The starting design was a 114-residue nanobody directed at a bacterial pyruvate:ferredoxin oxidoreductase core domain-containing protein, possibly just one domain of it.

Target sequence: MNDKAHNKLVTRLVDKIRKNASEIIEIEEIYTEDAEVILVSFGISARICRYILDQARKEGLKVGLLRFITVWPFPEERIRKLAEHIRAFVVVEINLGQIVFEVERAAGGQCDTFLIPHAGGHIHDPQKVWERVKKFFK

Starting nanobody: QVQLVESGGGLVQVGGSLRLSCVVSGSVDELIMIGWYRQAPGKRREMVADIIYTDVTDYAGSVKGRFTISRDNAKKTSYLQMNNVKPEDTGVYYCRLRQDGDYWGQGTQVTVSS

Modelled complex:
């Protein structure tokens, strides 16, 4: 695979979209400036990740949240910047690795990226998800 | 409990081939984020090859065109095919699963002799 040619093409397309439709990029960040680990959420995982964020902060853990409202255009530059100062991204998604792949590419190896996969389209038990995610906060 | 066990390491001559296997056991339905890392004597552990569910692969520049990562989810196994090996490929090879935790195997030794 020619990663440089592929990345150049993707970057060119993203830059063109940003210059002409920049107001469509929407992300939400909570406590990302002092985070050691950032939860990444999209769609139906957003509420459970907000719950996990609140629980982690109550326990004194430096966890932040990055919530995608729109995925495309992808906020590569912001993720690259965050990756300079955090230990890991933890992506909670029902898609089988599409978002975590893009997060890992944008992070560029500056931190680790991990996946919490969730088959079946729904995250039904906050406590079970919390138990899976908190492994990364140690 | 998730466990990763590597096998297939050993002695191989320069220019030869070797196939490593990583069997994953425990409560894992699919290998989504599985990869191979290596540590040469006196060096830091480095990524060699990585694969994500959609069969998107990434390789360290030093192994591109020579190594191929693959997986068989029915067997919960990842493979690293090493062709045209070089002395700098000598090291301990580890598989790593980056889902629902950060899991590593114990490693398998590969030694390339001239």
């Amino acid at each position: 695979m020619n990663d440089k040619a592929h990345n150049k093409l993707v970057t060119r397309l993203v830059d063109k979209i940003r210059k002409n439709a920049s107001e469509i990029i929407e992300i939400e960040e909570i406590y990302t400036e002092d985070a050691e680990v950032i939860l990444v959420s999209f769609g139906i995982s957003a509420r459970i990740c907000r719950y996990i964020l609140d629980q982690a902060r109550k326990e004194g853990l430096k966890v932040g949240l990055l919530r995608f409202i729109t995925v495309w255009p992808f906020p590569e530059e912001r993720i690259r910047k965050l990756a300079e100062h955090i230990r890991a991204f933890v992506v909670v998604e029902i898609n089988l690795g599409q978002i975590v792949f893009e997060v890992e590419r944008a992070a560029g190896g500056q931190c680790d990226t991990f996946l919490i996969p969730h088959a079946g389209g729904h995250i039904h038990d906050p406590q079970k998800v919390w138990e899976r995610v908190k492994k990364f906060f140690k | 409990q998730v466990q990763l066990v590597e096998s297939g390491g050993g002695l191989v001559q320069v220019g030869g081939s070797l196939r490593l296997s990583c069997v994953v056991s425990g409560s894992v339905d699919e290998l989504i984020m599985i990869g191979w890392y290596r540590q040469a004597p006196g060096k830091r552990r480095e990524m060699v090859a990585d694969i994500i569910y959609t069969d998107v692969t990434d390789y360290a520049g030093s192994v591109k065109g020579r190594f191929t990562i693959s997986r068989d989810n029915a067997k919960k196994t990842s493979y690293l095919q090493m062709n045209n090996v070089k002395p700098e490929d000598t090291g301990v090879y580890y598989c790593r699963l980056r889902q629902d935790g950060d899991y590593w195997g114990q490693g398998t030794q590969v030694t390339v002799s001239s």

All structures and effects on binding here are computed estimates, not experimental measurements. Numbering is sequential along each chain, rather than following an antibody scheme.

The nanobody's CDR1 and CDR2 residues Ile32, Met33, Ile52, Tyr53 and Val56 covered a hydrophobic patch formed by target Leu96, Val100, Phe101, Leu115 and Pro117. CDR3 lay along a target strand, where Arg96 formed a salt bridge with target Asp112, and Arg98 reached across to another with the helix residue Glu104. Binder Asp50 and Asp102 sat near like charges, target Glu104 and Asp112 respectively.

## Variant 1: Asp102Trp

Asp102Trp was predicted to weaken binding greatly. This CDR3 aspartate had rested against target Phe114, and with tryptophan the nanobody could not be placed reliably. The bulky indole may not have fitted beside the strand. The starting sequence remained the working design.

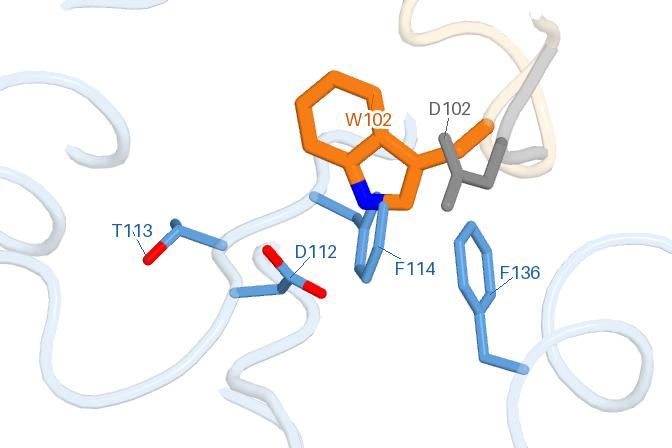
Asp102Trp overlaid on the earlier pose, with the old side chain gray, the new one orange, and target Asp112, Thr113, Phe114 and Phe136 blue. The close-ups each come from a single predicted structure, whose polar contacts are dashed; the text goes by what most predictions agree on, which may be fewer bonds.

## Variant 2: Asp58Asn

Asp58Asn was expected to enhance affinity, and it became part of the working design. The mutation removed a negative charge from CDR2, but neither side chain touched the target consistently, so the contacts did not explain the gain.

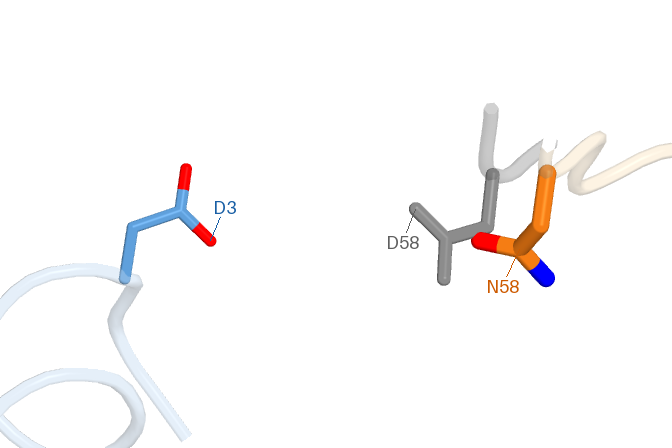
Asp58Asn, shown with target Asp3.

## Variant 3: Asp102Ser

Asp102Ser was predicted to strengthen binding and was carried forward. Serine kept the contact with target Phe114, and a small, neutral residue plausibly suited a spot near the acidic Asp112. The pose also shifted: binder Met33 and Asp50 gained contact with target Phe101 and Ile52 with Gly97, while Met33 left target Leu115, Ile52 left Glu104 and Tyr53 left Gly97.

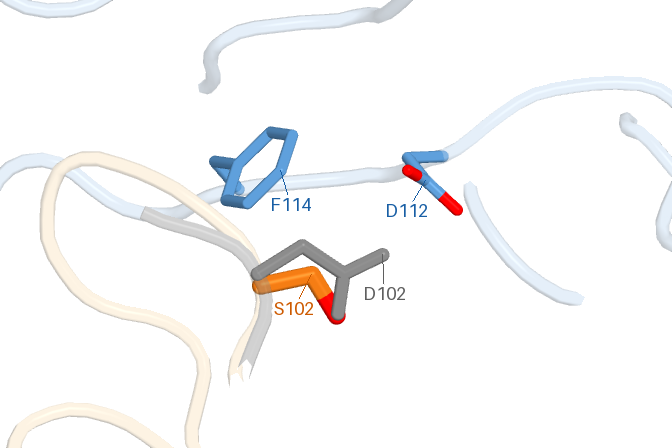
Asp102Ser beside target Asp112 and Phe114, with the old binder overlaid on the new pose.

## Variant 4: Asp50Ser + Arg98Gly + Gly101Ile

Asp50Ser + Arg98Gly + Gly101Ile scored below the working design and was dropped. Ser50 replaced a like-charge approach to target Glu104 with a hydrogen bond, and Ile101 stayed peripheral. Gly98, however, gave up arginine's salt bridge to Glu104, its hydrogen bond to the target Thr113 backbone and most contact with Phe114. Those losses may have outweighed the new hydrogen bonds, though no mutation was tested separately.

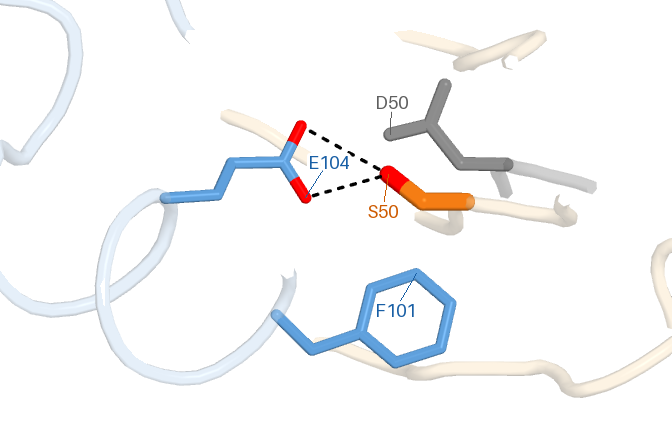
Asp50Ser beside target Phe101 and Glu104.

## Variant 5: Arg98Tyr

Arg98Tyr was predicted to diminish binding sharply, leaving no dependable model of the complex. Arginine had linked target Glu104, Thr113 and Phe114. Tyrosine has neither its positive charge nor its flexible reach, which suggested that an aromatic ring could not take over that role.

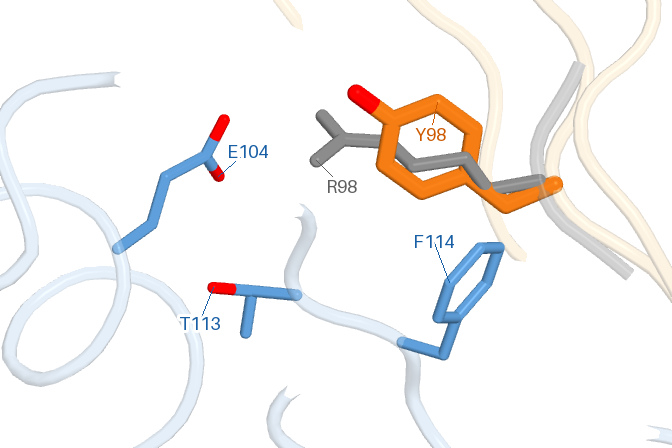
Arg98Tyr overlaid on the earlier pose, near target Glu104, Thr113 and Phe114.

## Variant 6: Thr57Leu

A large reduction in affinity was expected from Thr57Leu. The CDR2 threonine had only grazed target Phe101, and leucine made no lasting contact. The nanobody moved, with Met33 and Asp50 losing Phe101 while Met33 and Tyr53 found other partners. Threonine may have supported the loop's shape.

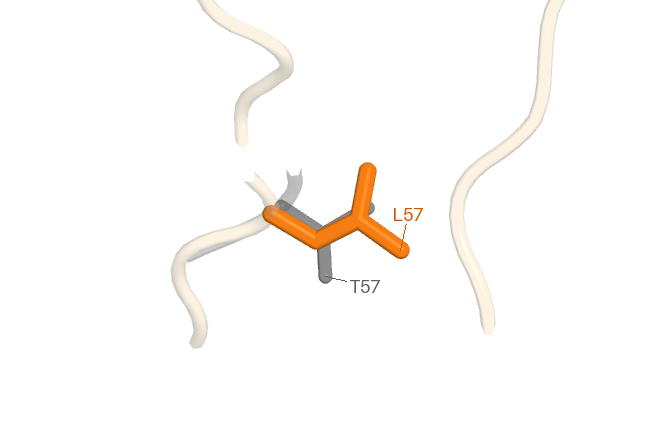
Thr57Leu, with the old binder overlaid on the new pose and no target residue near enough to draw.

## Variant 7: Ile32Ala + Tyr53Leu + Asn58Gly

Ile32Ala + Tyr53Leu + Asn58Gly was predicted to be very harmful, and its placement was uncertain. In the working design, Ile32 and Tyr53 both covered target Leu115 and Pro117, while Asn58 now touched Phe101. Shrinking all three probably left too little surface against the hydrophobic patch.

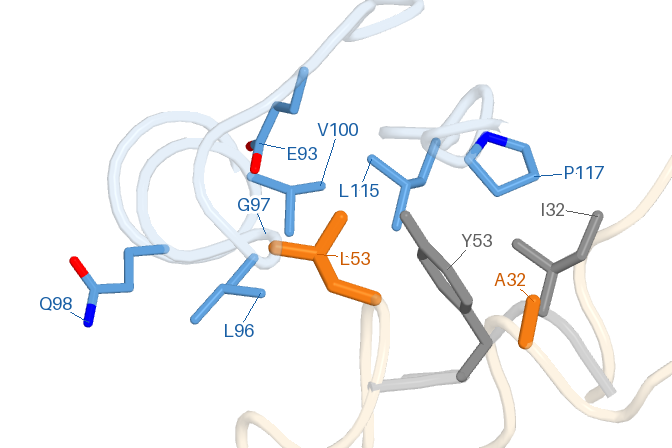
Tyr53Leu and Ile32Ala overlaid on the earlier pose, near target Leu96, Val100, Leu115 and Pro117.

## Variant 8: Met33Arg + Val56Ala + Asn58Asp

Met33Arg + Val56Ala + Asn58Asp was predicted to be harmless but no improvement, so the working design stood. Arg33 lost methionine's contact with target Val100, but gained a salt bridge to Glu104 and a hydrogen bond to the Thr113 backbone. Asp58 paired with target Arg105, while Ala56 largely withdrew from Phe101. Polar gains may have balanced the lost packing.

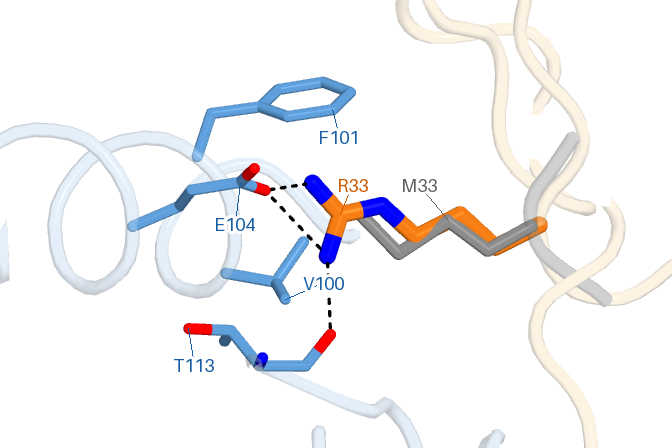
Met33Arg among target Val100, Phe101, Glu104 and Thr113.

## Variant 9: Tyr53Phe

Tyr53Phe scored far below the working design and yielded no trustworthy pose. Tyrosine had lain against target Leu115 and Pro117 and hydrogen-bonded to the His118 backbone. Only the hydroxyl was removed, so a ring this large may have needed that polar anchor.

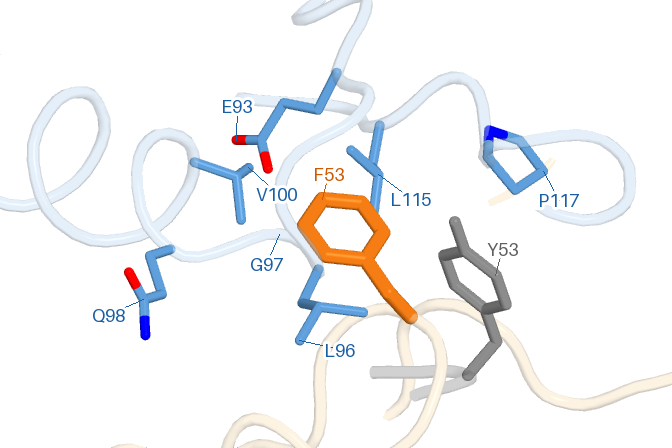
Tyr53Phe overlaid on the earlier pose, near target Leu96, Leu115 and Pro117.

## Variant 10: Thr54Val + Asn58Ala + Ser102Lys

Thr54Val + Asn58Ala + Ser102Lys was expected to reduce affinity severely, and no convincing complex emerged. Valine lacks the hydroxyl of Thr54, which had hydrogen-bonded to the target Leu96 backbone. Alanine offered less surface to target Phe101, and lysine put a long chain beside Phe114. Any of these could have been responsible.

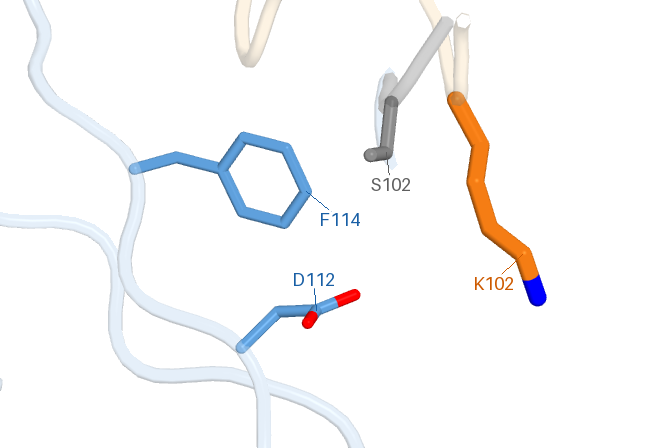
Ser102Lys overlaid on the earlier pose, beside target Asp112 and Phe114.

## Variant 11: Ile32Leu

Ile32Leu was predicted to weaken binding. The CDR1 leucine still met target Pro117 but lost Leu115. Since the two side chains are equal in size and similarly hydrophobic, shape was the likely difference.

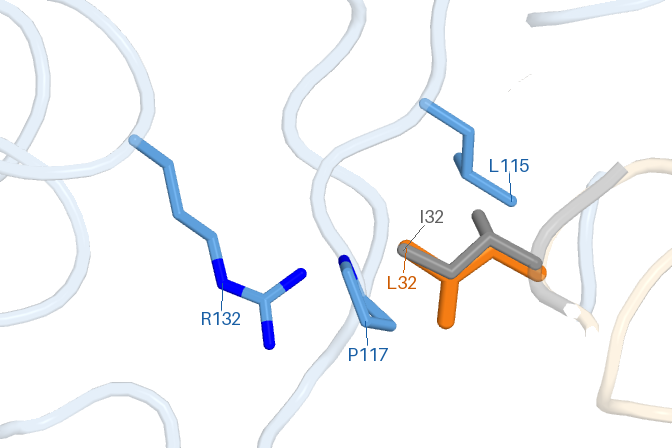
Ile32Leu near target Leu115, Pro117 and Arg132.

## Variant 12: Tyr53Ile + Thr54Asn + Gln99Asn

Tyr53Ile + Thr54Asn + Gln99Asn was predicted to boost binding, and all three mutations entered the working design. Ile53 retained target Pro117 but lost Leu115 and the His118 hydrogen bond, so that bond was dispensable in this setting. Asn54 preserved both the packing and the backbone hydrogen bond at target Leu96, which binder Ile52 now also touched in place of Gly97. Asn99 remained marginal. CDR2 may have fitted more closely around Leu96, but no single mutation could be credited.

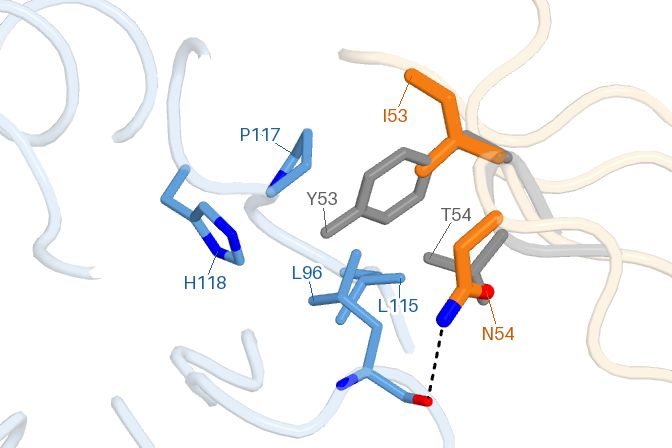
Tyr53Ile and Thr54Asn beside target Leu96, Leu115, Pro117 and His118.

## Variant 13: Asn54Met + Asn58Ile + Asp100Leu

Asn54Met + Asn58Ile + Asp100Leu was predicted to be strongly harmful, with no well-defined binding position. Asn54 had hydrogen-bonded to the target Leu96 backbone, Asn58 had touched Phe101, and binder Asp100 had formed a salt bridge with target Lys135. Hydrophobic replacements presumably forfeited the polar interactions without compensating.

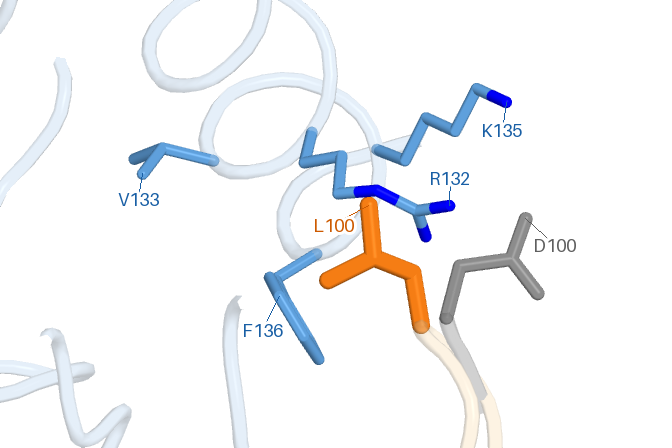
Asp100Leu overlaid on the earlier pose, near target Arg132, Lys135 and Phe136.

## Variant 14: Arg96His + Arg98Asn + Gly101Tyr

Arg96His + Arg98Asn + Gly101Tyr scored far below the working design. His96 lost the salt bridge to target Asp112. Asn98 still reached target Thr113 and Phe114 but had no salt bridge to Glu104. Tyr101 merely brushed Phe114, and binder Ile53 left target Pro117. Losing the positive charges facing this acidic surface was a plausible cause.

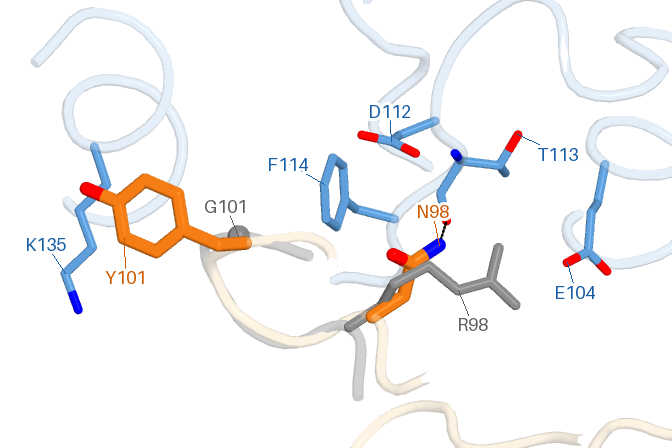
Arg98Asn and Gly101Tyr near target Glu104, Asp112, Thr113, Phe114 and Lys135.

## Variant 15: Asn58Trp

Asn58Trp was expected to reduce affinity. Tryptophan lay against target Phe101, as asparagine had, and the framework residue Met47 gained contact with target Glu104. These contacts did not account for the decline, but the larger ring brought no net advantage.

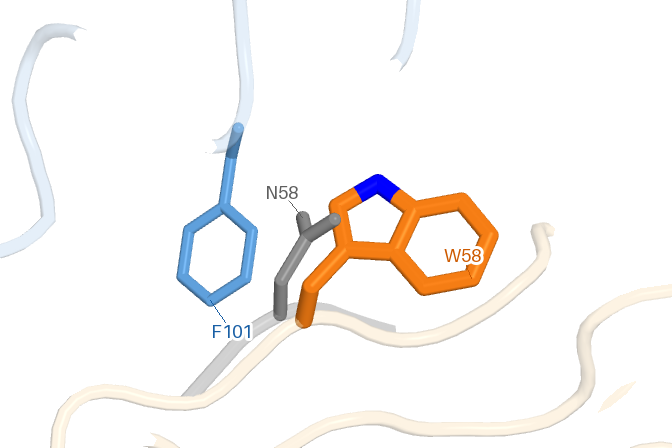
Asn58Trp beside target Phe101.

## Variant 16: Ile32Val + Asn58Leu + Gly101Tyr

For Ile32Val + Asn58Leu + Gly101Tyr, binding was predicted to weaken greatly. Val32 kept target Leu115 and Pro117, Leu58 kept Phe101, and Tyr101 stayed at the fringe of Phe114. Such similar contacts left the large drop unexplained.

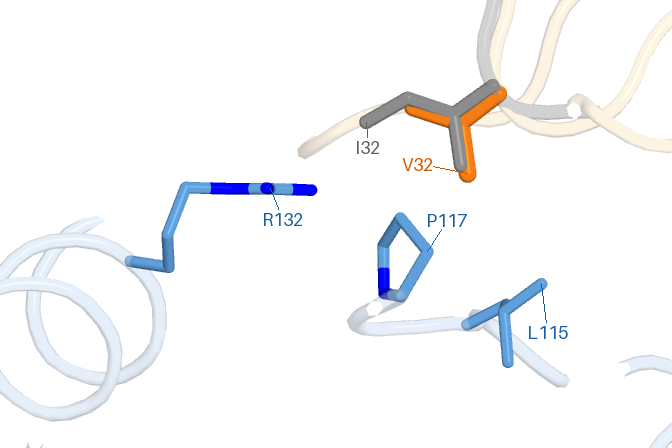
Ile32Val near target Leu115, Pro117 and Arg132.

## Variant 17: Ile32Phe + Asn99Asp + Gly101Asp

Ile32Phe + Asn99Asp + Gly101Asp was predicted to diminish binding substantially. Phe32 lost target Leu115 and Pro117 and only skimmed Arg132, while neither new aspartate formed a salt bridge. Binder Ile52 and Asn54 also let go of target Leu96. The ring may have disturbed the fit of both loops, though the added charges could have contributed.

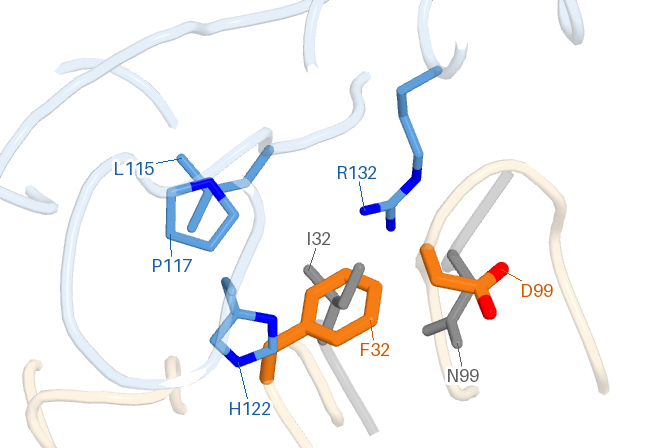
Ile32Phe and Asn99Asp near target Leu115, Pro117, His122 and Arg132.

## What the predictions favored

The best design was variant 12, carrying Tyr53Ile + Thr54Asn + Asp58Asn + Gln99Asn + Asp102Ser. It scored far above the start, and its interface was modelled with confidence.

Final nanobody: QVQLVESGGGLVQVGGSLRLSCVVSGSVDELIMIGWYRQAPGKRREMVADIIINDVTNYAGSVKGRFTISRDNAKKTSYLQMNNVKPEDTGVYYCRLRNDGSYWGQGTQVTVSS

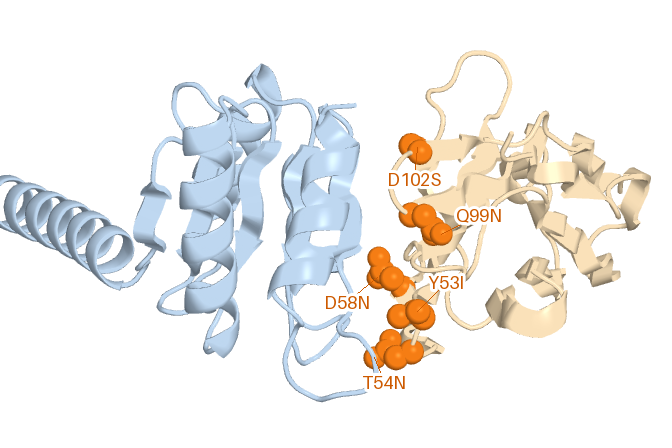
The final complex, with the target pale blue, the binder pale orange and side chains that differ from the start as orange spheres.

The predictions favored close-fitting aliphatic residues over the target's hydrophobic patch: Ile32 on Leu115 and Pro117, Met33 on Val100 and Phe101, Ile52 on Leu96, Phe101 and Leu115, and Ile53 on Pro117. At the patch's edge, the best design had a small hydrogen-bonding residue at binder position 54 for the Leu96 backbone, and asparagine at 58 beside Phe101.

Charge pairing carried much of the remaining interface, with binder Arg96 facing target Asp112, Arg98 facing Glu104 and Asp100 facing Lys135. Arg98 had the clearest support, since the others were changed only in combinations. Framework Tyr37 also hydrogen-bonded to target Glu104, and a small, neutral serine was preferred at binder position 102, against target Phe114.

The changes to avoid were replacing binder Ile32, Thr57 or Arg98, putting tryptophan at 58 or 102, and using phenylalanine at 53. Every variant that replaced binder Gly101 also scored lower, although always alongside other mutations. Overall, the predictions favored precise shape and well-placed charges over added bulk.